# Maturing a Minibinder Against a CbrC Family Protein, One Trial at a Time

The target is a CbrC family protein from Bacteroidota, and the binder is a 93-residue minibinder.

Target sequence: MGQLFELISNQAVKNLDDGYTECHVCQKTGVDLYPYQGKVTLEDGTVDDGIYAVCYECLKTKPLVHTCDFLYMETIEKHLDSQSLTKVQKAEHKEILAKKYNQSPDIPLFLQRPDQPLCCKDITEFTGYPGNDEELYKISENNIYWEEGIKEKSKYYDFRKYGSPESLHEIASFECRHCGKKYFTFQFT

Starting binder sequence: LFANPPRARRVRRVPVRAEPDDPDARLVGLLLEDLIDADGRPVVVELARFPDGILRVVGARAEGSDRLVPAPELSQSERQIIIRIARKYLDSQ

Predicted complex (target, then binder):
């Protein structure tokens, strides 16, 4: 479990150099900013859906929601349906995981749709991108390809059909902190 | 290419200049009025949109320009910003 973010290992935490200089929620400058595609409900009840960079404090304290959270909520629900849980337990787990997801930055950056692997009724920890081609092949050969959220809908998105990443950031590695299973995801630009 | 990253507040569709390489794709042109290139002109991004909603960056150009900077000549950060903005806009349609 990461010290800064529960879902991101300490070695995998990096600031994106995407050019933003202030938190989009509190306008503070000179602080670390994290990628976040989302929205916040303002004090007057209106919604600001132009959130792209946020500071740590706002991630943890403000009512932020990822723009495409419903897609990942469906994936969470599918995973929980596969577990031996009552209807009440599924609802409780879904609420807990939704909160974890919404309080985590977009690290790794899932450009097409949110796709962080699920295991043991929990969201896995991002452990990093491959640092070179040797690590890429090691991860893609030895980690479990995460298929449940996306594979059924796109031949252009399925690693088994596409097979040749154009960048090291197209492969992201994850680990279940409960059982130690290792996963990877594939997304391209 | 980008002088400042946009927050996708002023986006509209425009005609595309590129042709699709994949017959399953539809090309989409988006004018990012908040995004200014080095010459102070708004940027048009061109994307391929596939049937399942997957987006790929095709390229970018200044508004009114015939010269498309193809996706391989854009940085990974630039392509990421383009997809984040396009996704938000297109999902809101």
């Amino acid at each position: 479990m990461g010290q800064l973010f529960e879902l991101i290992s300490n070695q995998a935490v990096k600031n994106l150099d995407d050019g933003y200089t202030e938190c989009h929620v509190c306008q503070k400058t000179g602080v670390d900013l994290y990628p976040y595609q989302g929205k916040v409900t303002l004090e007057d009840g209106t919604v600001d859906d132009g959130i792209y960079a946020v500071c740590y404090e706002c991630l943890k304290t403000k009512p932020l929601v990822h723009t495409c959270d419903f897609l990942y909520m469906e994936t969470i629900e599918k995973h929980l349906d596969s577990q031996s849980l009552t209807k009440v337990q599924k609802a409780e787990h879904k609420e807990i995981l939704a909160k974890k997801y919404n309080q985590s930055p977009d690290i790794p950056l899932f450009l097409q749709r949110p796709d962080q692997p699920l295991c043991c009724k929990d969201i896995t920890e991002f452990t990093g991108y491959p640092g070179n081609d040797e690590e890429l092949y090691k991860i893609s050969e030895n980690n479990i390809y995460w298929e449940e959220g996306i594979k059924e809908k796109s031949k252009y998105y399925d690693f088994r059909k596409y097979g040749s990443p154009e960048s090291l950031h197209e492969i992201a590695s994850f680990e279940c902190r409960h059982c130690g299973k290792k996963y990877f995801t594939f997304q391209f630009t | 290419l980008f002088a400042n990253p946009p927050r996708a507040r002023r986006v509209r569709r425009v005609p595309v200049r590129a042709e699709p390489d994949d017959p399953d794709a539809r090309l989409v042109g988006l004018l990012l009025e908040d995004l200014i290139d080095a010459d102070g002109r708004p940027v048009v991004v061109e994307l391929a949109r596939f049937p399942d909603g997957i987006l790929r960056v095709v390229g970018a150009r200044a508004e009114g320009s015939d010269r498309l900077v193809p996706a391989p000549e854009l940085s990974q950060s630039e392509r990421q910003i383009i997809i984040r903005i396009a996704r938000k806009y297109l999902d809101s349609q």

Every structure and every outcome below was computed by a model; none was measured in an experiment.

## Trial 1: P5D + R7L + R79H

In the P5D + R7L + R79H variant, the binder's hold on the target was predicted to be weaker than in the parent, the best design so far, which here was the starting design. In that parent, the binder's P5 and R7 sat in its N-terminal loop. P5 rested against the target's G19 and Y20. R7 lay against H24 and Y52, formed a salt bridge with D48, and hydrogen-bonded to the backbone of G50. R79, on the binder's helix, only grazed T189. None of the three new side chains could be placed reliably. Leucine cannot replace arginine's charge beside D48, which may have contributed, but the mutations came together and cannot be separated. The parent was kept.

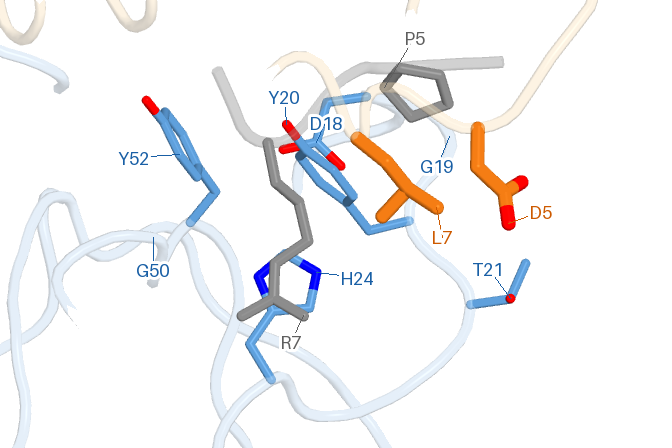
Close-up of R7L and P5D, with the variant laid onto the earlier design's pose: old side chains gray, new ones orange, and target residues, including G19, Y20, H24, G50 and Y52, blue. Here and below, any dashes link polar atoms that lie close in one sampled model; the text follows the consensus of the predictions, so the two can differ.

## Trial 2: R79L

R79L, when placed in the parent, was predicted to leave binding to the target where it was. The binder's R79 had made only slight contact with the target's T189 from the helix, and L79 made no lasting contact at all. Elsewhere, the binder's R87 gained contact with Q112, while R9 lost its salt bridge with D48 and Q80 lost its contact with L111. With so little resting on R79 in this pose, swapping its charge for a greasy side chain probably cost little directly. The parent was kept.

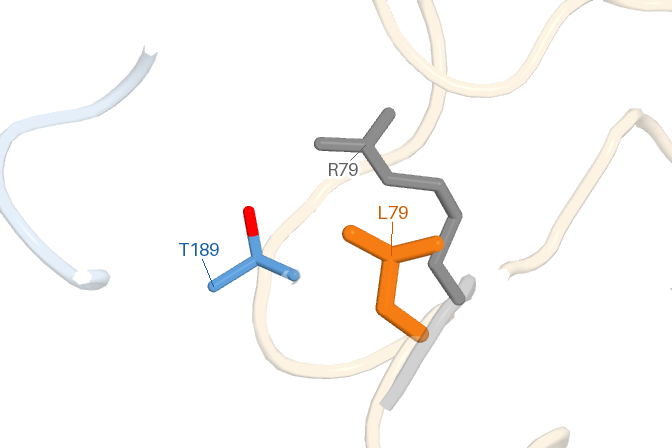
Close-up of R79L beside the target's T189.

## Trial 3: I54A

When I54A was introduced into the parent, binding to the target was predicted to be essentially unchanged. I54 sits on the binder's fourth strand, where it touched the target's Q112, Y157 and F188. Alanine, much smaller, kept only the contact with Y157. Losing two contacts without a predicted penalty suggests that the bulk of isoleucine was not essential here. The parent was kept.

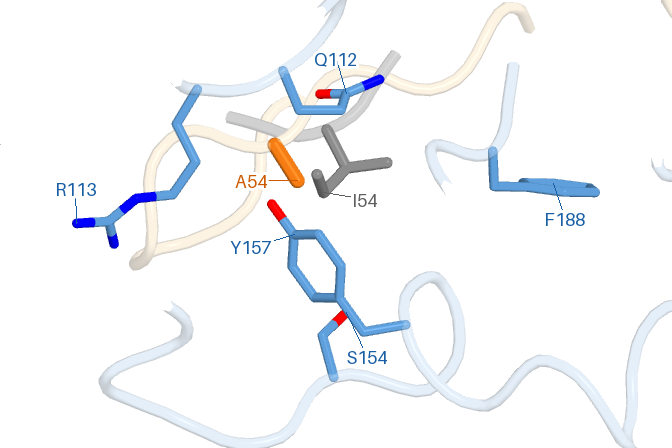
Close-up of I54A, with the target's Q112, R113, S154, Y157 and F188.

## Trial 4: L55K + S77I + R87E

In the L55K + S77I + R87E variant, the binder's hold on the target was predicted to be weaker. In the parent, L55 on strand 4 used its backbone to hydrogen-bond with the target's Q112. On the helix, S77 lightly brushed D17 and D18, while R87 hydrogen-bonded to both the side chain and the backbone of Q112. The model could not settle any of the replacements into a trustworthy position. R87E reverses a charge at a contact point, a plausible source of trouble, but the result belongs to all three mutations together. The parent was kept.

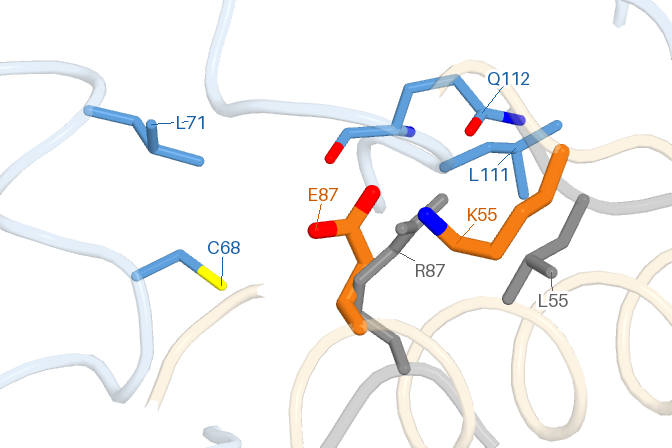
Close-up of R87E and L55K, with the target's C68, L71, L111 and Q112.

## Trial 5: R49Q + L55N + D91R

R49Q + L55N + D91R, when placed in the parent, was predicted to shift binding strongly in the binder's favor. Residue 49, on strand 3, had no lasting target contact before or after. N55 kept the backbone hydrogen bond to the target's Q112. On the helix, D91 had only skimmed C68, whereas R91 hydrogen-bonded to the backbone of Q112.

The whole pose also shifted. The binder's R56 added a salt bridge with E170, V57 met T189, and I83 met L109. In exchange, R7 lost Y52, D52 lost its hydrogen bond to S154, and Q80 lost L111. The longer, polar R91 may have helped by reaching Q112, but this trial cannot divide the credit. All three mutations were carried forward in the new parent.

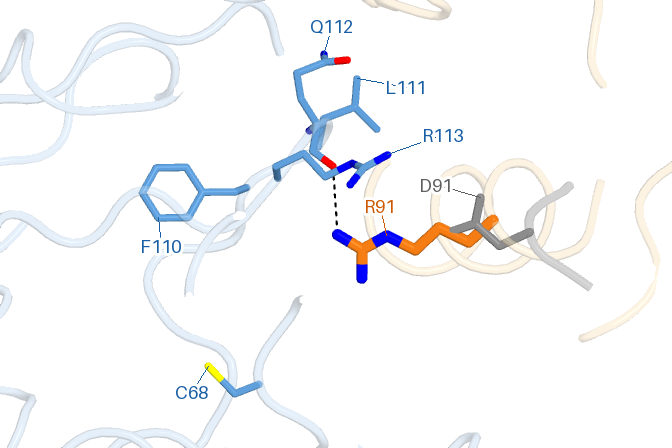
Close-up of D91R, with the target's C68, F110, L111, Q112 and R113.

## Trial 6: R56I

When R56I was introduced into the parent, binding to the target was predicted to be greatly weakened. R56, on the binder's strand 4, formed salt bridges with the target's E166 and E170 and lay against F188. I56 could not be placed with confidence. Isoleucine can offer a greasy surface to F188 but no positive charge to the two glutamates, which probably explains much of the loss. The parent was kept.

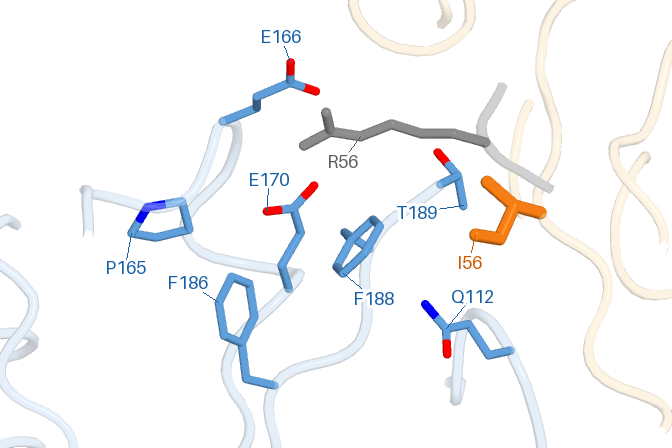
Close-up of R56I, with the target's E166, E170, F188 and T189 among the residues drawn.

## Trial 7: N55I

In the N55I variant, the binder's hold on the target was predicted to be weaker. The backbone hydrogen bond from residue 55 to the target's Q112 survived, but the pose moved. The binder's R7 gained Y52 and lost its salt bridge with D48. R56 gained a hydrogen bond to the backbone of T189 but lost its salt bridges with E166 and E170. D52 regained its hydrogen bond to S154. Replacing a polar side chain with a greasy one may have favored this less charge-paired arrangement. The parent, with N55, was kept.

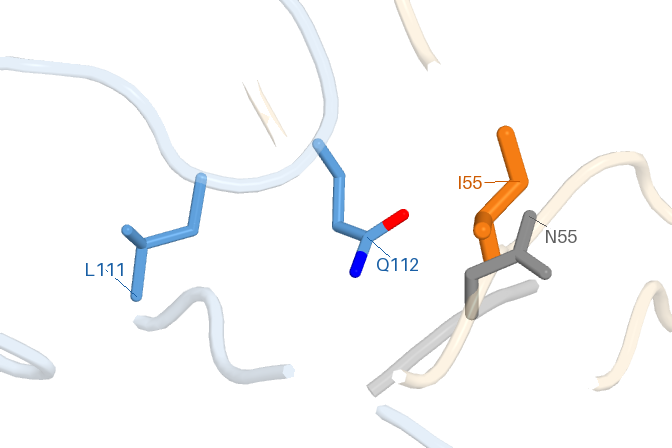
Close-up of N55I, with the target's L111 and Q112.

## Trial 8: R56N + S77N + I81M

R56N + S77N + I81M, when placed in the parent, was predicted to shift binding strongly against the binder. R56 had paired with the target's E166 and E170 and touched F188. On the helix, S77 contacted D17 and D18, and I81 contacted D18. No replacement had a dependable modelled position. Asparagine is polar but uncharged, so it cannot restore R56's salt bridges. That fits the large drop seen with R56I alone, though the other two mutations may also have contributed. The parent was kept.

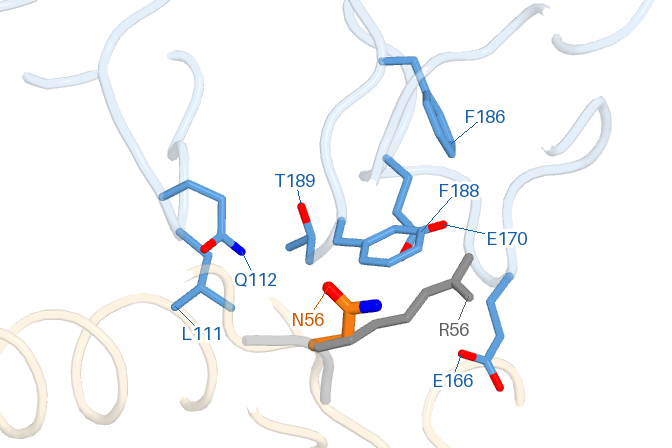
Close-up of R56N, with the variant laid onto the earlier design's pose and the target's Q112, E166, E170, F188 and T189 among the residues drawn.

## Trial 9: D52E + N55D + R84K

When D52E + N55D + R84K was introduced into the parent, binding to the target was predicted to be greatly weakened. In the binder's loop before strand 4, D52 had no lasting contact, and E52 merely skimmed the target's S154. D55 kept the backbone hydrogen bond to Q112. On the helix, R84 had touched Y52 and L109. K84 instead formed a salt bridge with D18, lay against Q37 and hydrogen-bonded to it through its backbone. These contacts look respectable and do not explain the fall. The parent was kept.

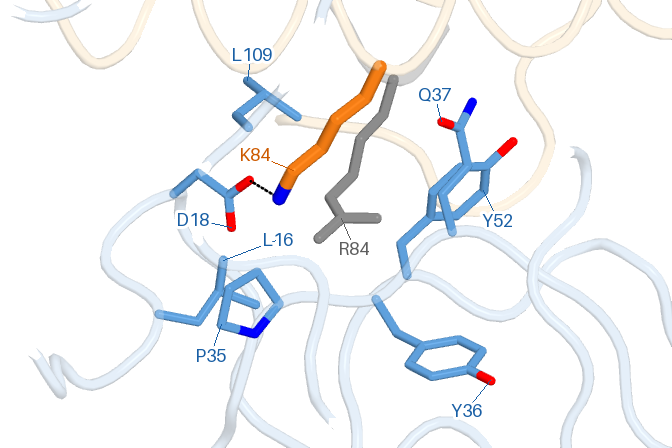
Close-up of R84K, with the target's D18, Y36, Q37, Y52 and L109 among the residues drawn.

## Trial 10: P51Y

In the P51Y variant, the binder's hold on the target was predicted to be much weaker. P51 lies in the loop between the binder's strands 3 and 4, where it rested against the target's Y156. The model found no reliable position for Y51. Two aromatic rings can stack well, but tyrosine is much larger than proline, and the extra bulk may not have been accommodated. The parent was kept.

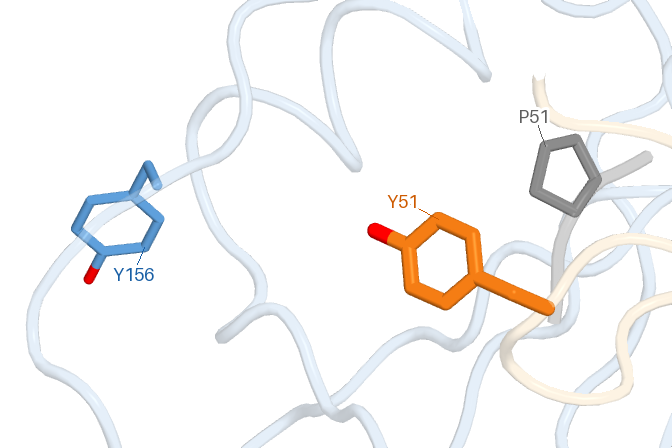
Close-up of P51Y beside the target's Y156.

## Trial 11: N55D

N55D, when placed in the parent, was predicted to shift binding strongly against the binder. N55 had hydrogen-bonded to the target's Q112 through its backbone, and D55 had no dependable modelled position. Asparagine and aspartate are nearly the same size, so the added negative charge is the likeliest culprit. This mutation alone was enough for a large predicted loss, so it may account for much of trial 9, although D52E and R84K are not cleared. The parent was kept.

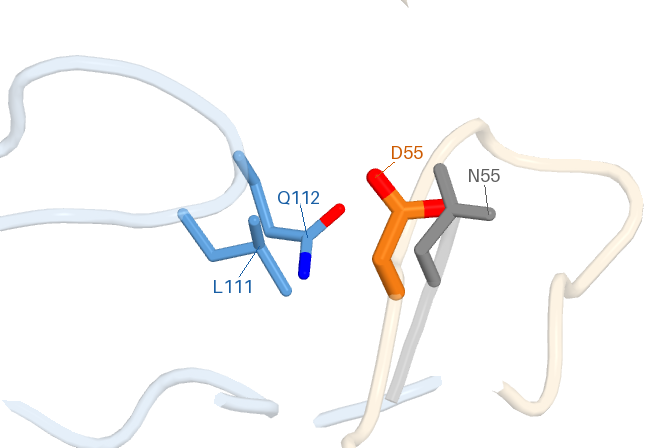
Close-up of N55D, with the variant laid onto the earlier design's pose and the target's L111 and Q112 drawn.

## Trial 12: Q80R

When Q80R was introduced into the parent, binding to the target was predicted to be essentially unchanged. From the helix, Q80 touched the target's L109. R80 kept that contact and added a salt bridge with D18 and hydrogen bonds to the backbones of N15 and D17. The binder's R7 also gained contact with Y52. Extra modelled contacts therefore brought no predicted gain, and the contacts do not say why. The parent was kept.

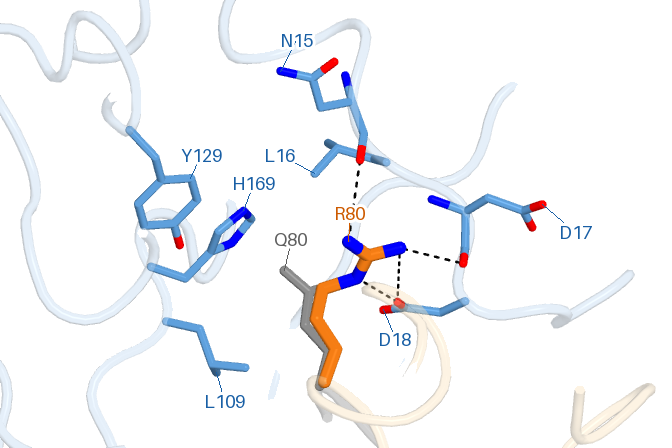
Close-up of Q80R, with the target's N15, D17, D18, L109 and H169 among the residues drawn.

## Trial 13: Q80D

In the Q80D variant, the binder's hold on the target was predicted to be stronger. D80 kept the contact with the target's L109, and the binder's R9 gained one with Y20. A negative charge would not be an obvious choice in a region that includes the target's D17 and D18, and the contacts do not explain the gain. Q80D was carried forward in the new parent.

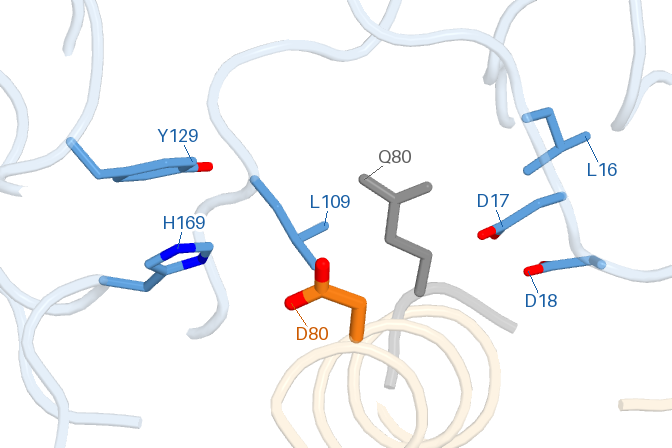
Close-up of Q80D, with the target's L16, D17, D18, L109, Y129 and H169.

## Trial 14: R87S

R87S, when placed in the parent, was predicted to shift binding strongly against the binder. From the helix, R87 formed a salt bridge with the target's D106 and hydrogen bonds to Q37 and the backbone of F110. S87 did little more than graze L111. The binder's D24 gained a salt bridge with K155 and contact with Y156, but the prediction still fell. Serine is short and uncharged, so it probably could not replace R87's network. The parent was kept.

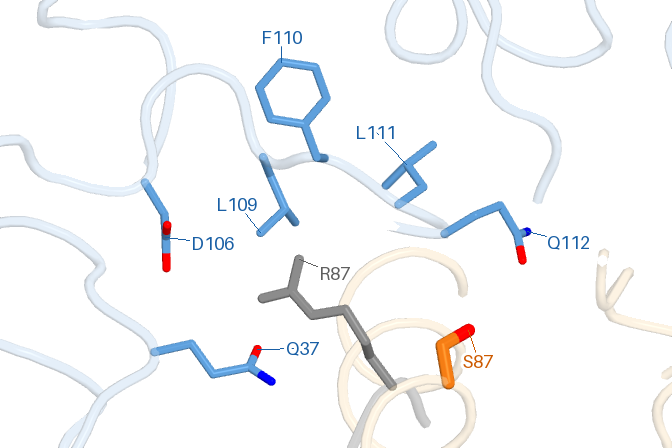
Close-up of R87S, with the target's Q37, D106, L109, F110, L111 and Q112.

## Trial 15: L32P

When L32P was introduced into the parent, binding to the target was predicted to be improved. Residue 32, on the binder's strand 2, had no lasting target contact before or after. Elsewhere, R9 exchanged its salt bridge with D18 for one with D48, and its contact with Y20 for one with G50. N55 gained a side-chain hydrogen bond to Q112, while V57 lost T189. Any benefit must be indirect, and the contacts do not show how it arose. L32P was carried forward in the new parent.

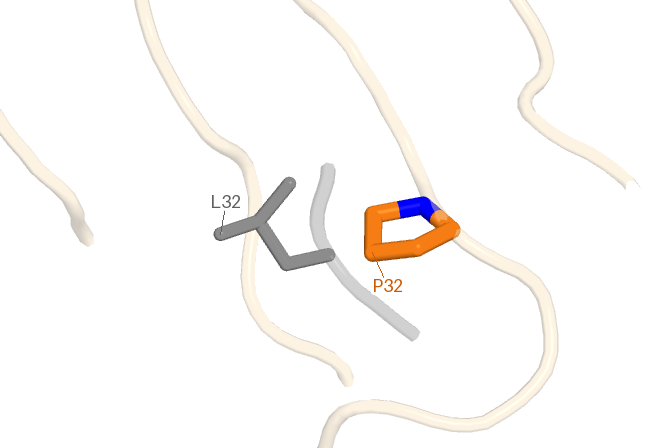
Close-up of L32P, where no target residue is close enough to be drawn.

## Trial 16: R7F + Q76N + R87Q

In the R7F + Q76N + R87Q variant, the binder's hold on the target was predicted to be much weaker. F7 touched the target's H24 and Y52 but lost R7's hydrogen bonds to Y52 and the backbone of G50. N76 still touched H169 but no longer hydrogen-bonded to it. Q87 kept the hydrogen bonds to Q37 and the backbone of F110 and met L111, but lost the salt bridge with D106.

The binder's R79, D80 and R84 gained contacts with S167, H169 and L16, respectively, while P6 lost its backbone hydrogen bond to Y20. Losing the positive charge opposite D106 may have mattered, as it may have in R87S, but the three mutations cannot be separated. The parent was kept.

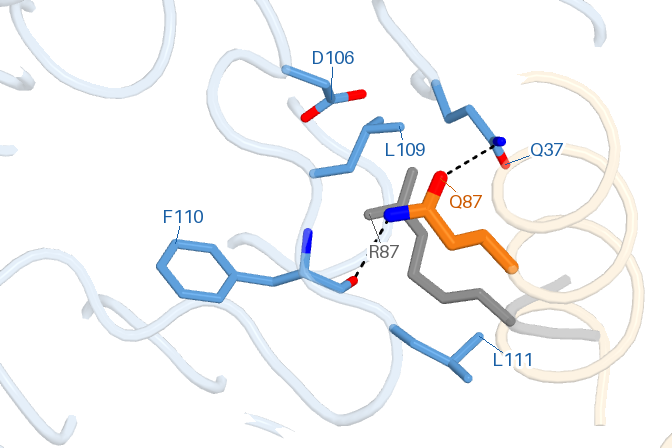
Close-up of R87Q, with the target's Q37, D106, L109, F110 and L111.

## Trial 17: L90P

L90P, when placed in the parent, was predicted to shift binding strongly against the binder. L90, near the end of the helix, had only brushed the target's L111, and P90 made no lasting contact. The binder's I54 gained Q112, but N55 lost its side-chain hydrogen bond to Q112 and R91 lost C68. Proline tends to disrupt helices, so the damage may have come through the binder's shape. The parent was kept.

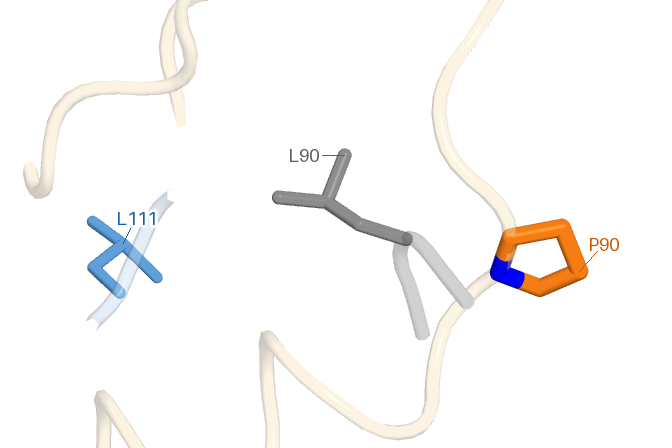
Close-up of L90P beside the target's L111.

## The Final Design

The parent left standing after trial 17 is the overall best. It carries R49Q, L55N, D91R, Q80D and L32P, and its predicted binding is far better than that of the starting design.

Final binder sequence: LFANPPRARRVRRVPVRAEPDDPDARLVGLLPEDLIDADGRPVVVELAQFPDGINRVVGARAEGSDRLVPAPELSQSERDIIIRIARKYLRSQ

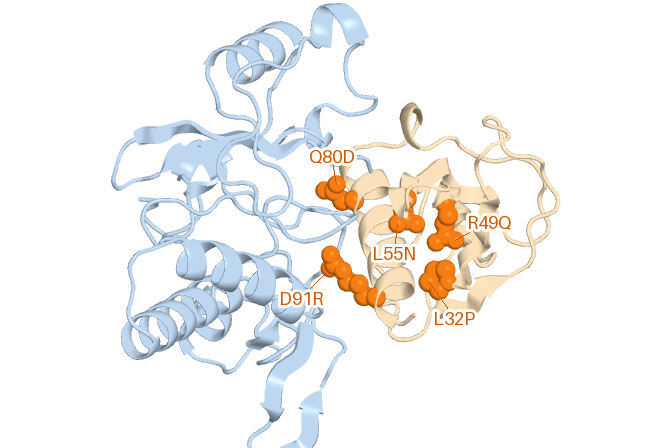
The whole final complex, with the target pale blue, the binder pale orange, and the side chains that differ from the start shown as orange spheres.

## What This Target Wants from a Binder

The predictions favor a binder that meets the target's acidic residues with arginine. R56 is the clearest case: it faces E166 and E170, and both neutral replacements, one tested alone, came with large predicted losses. R87, which faces D106, is similar. Serine alone was much worse, and glutamate and glutamine also did poorly, though only in combinations. R7 and R9 reach the D48 and G50 region. Keeping R7 looks prudent, but its replacements were never tested alone.

Position 55, beside Q112, favors a neutral, polar asparagine. Isoleucine was worse and aspartate much worse, while lysine was tried only in a losing combination. At position 80, beside L109, aspartate was preferred, while glutamine and arginine were about equal, for reasons the contacts leave open. R91 arrived within a successful trio, so its own value is unproven.

Some positions looked tolerant. I54 could shrink to alanine and R79 could become leucine without a clear change, but both were tested in the starting design, before the pose shifted. In the final model, R79 pairs with E166, so that freedom may no longer hold.

The predictions also advise against tyrosine at position 51 and proline at position 90 in the helix. Proline at position 32, away from the interface, was favorable, a reminder that a residue can matter without touching the target.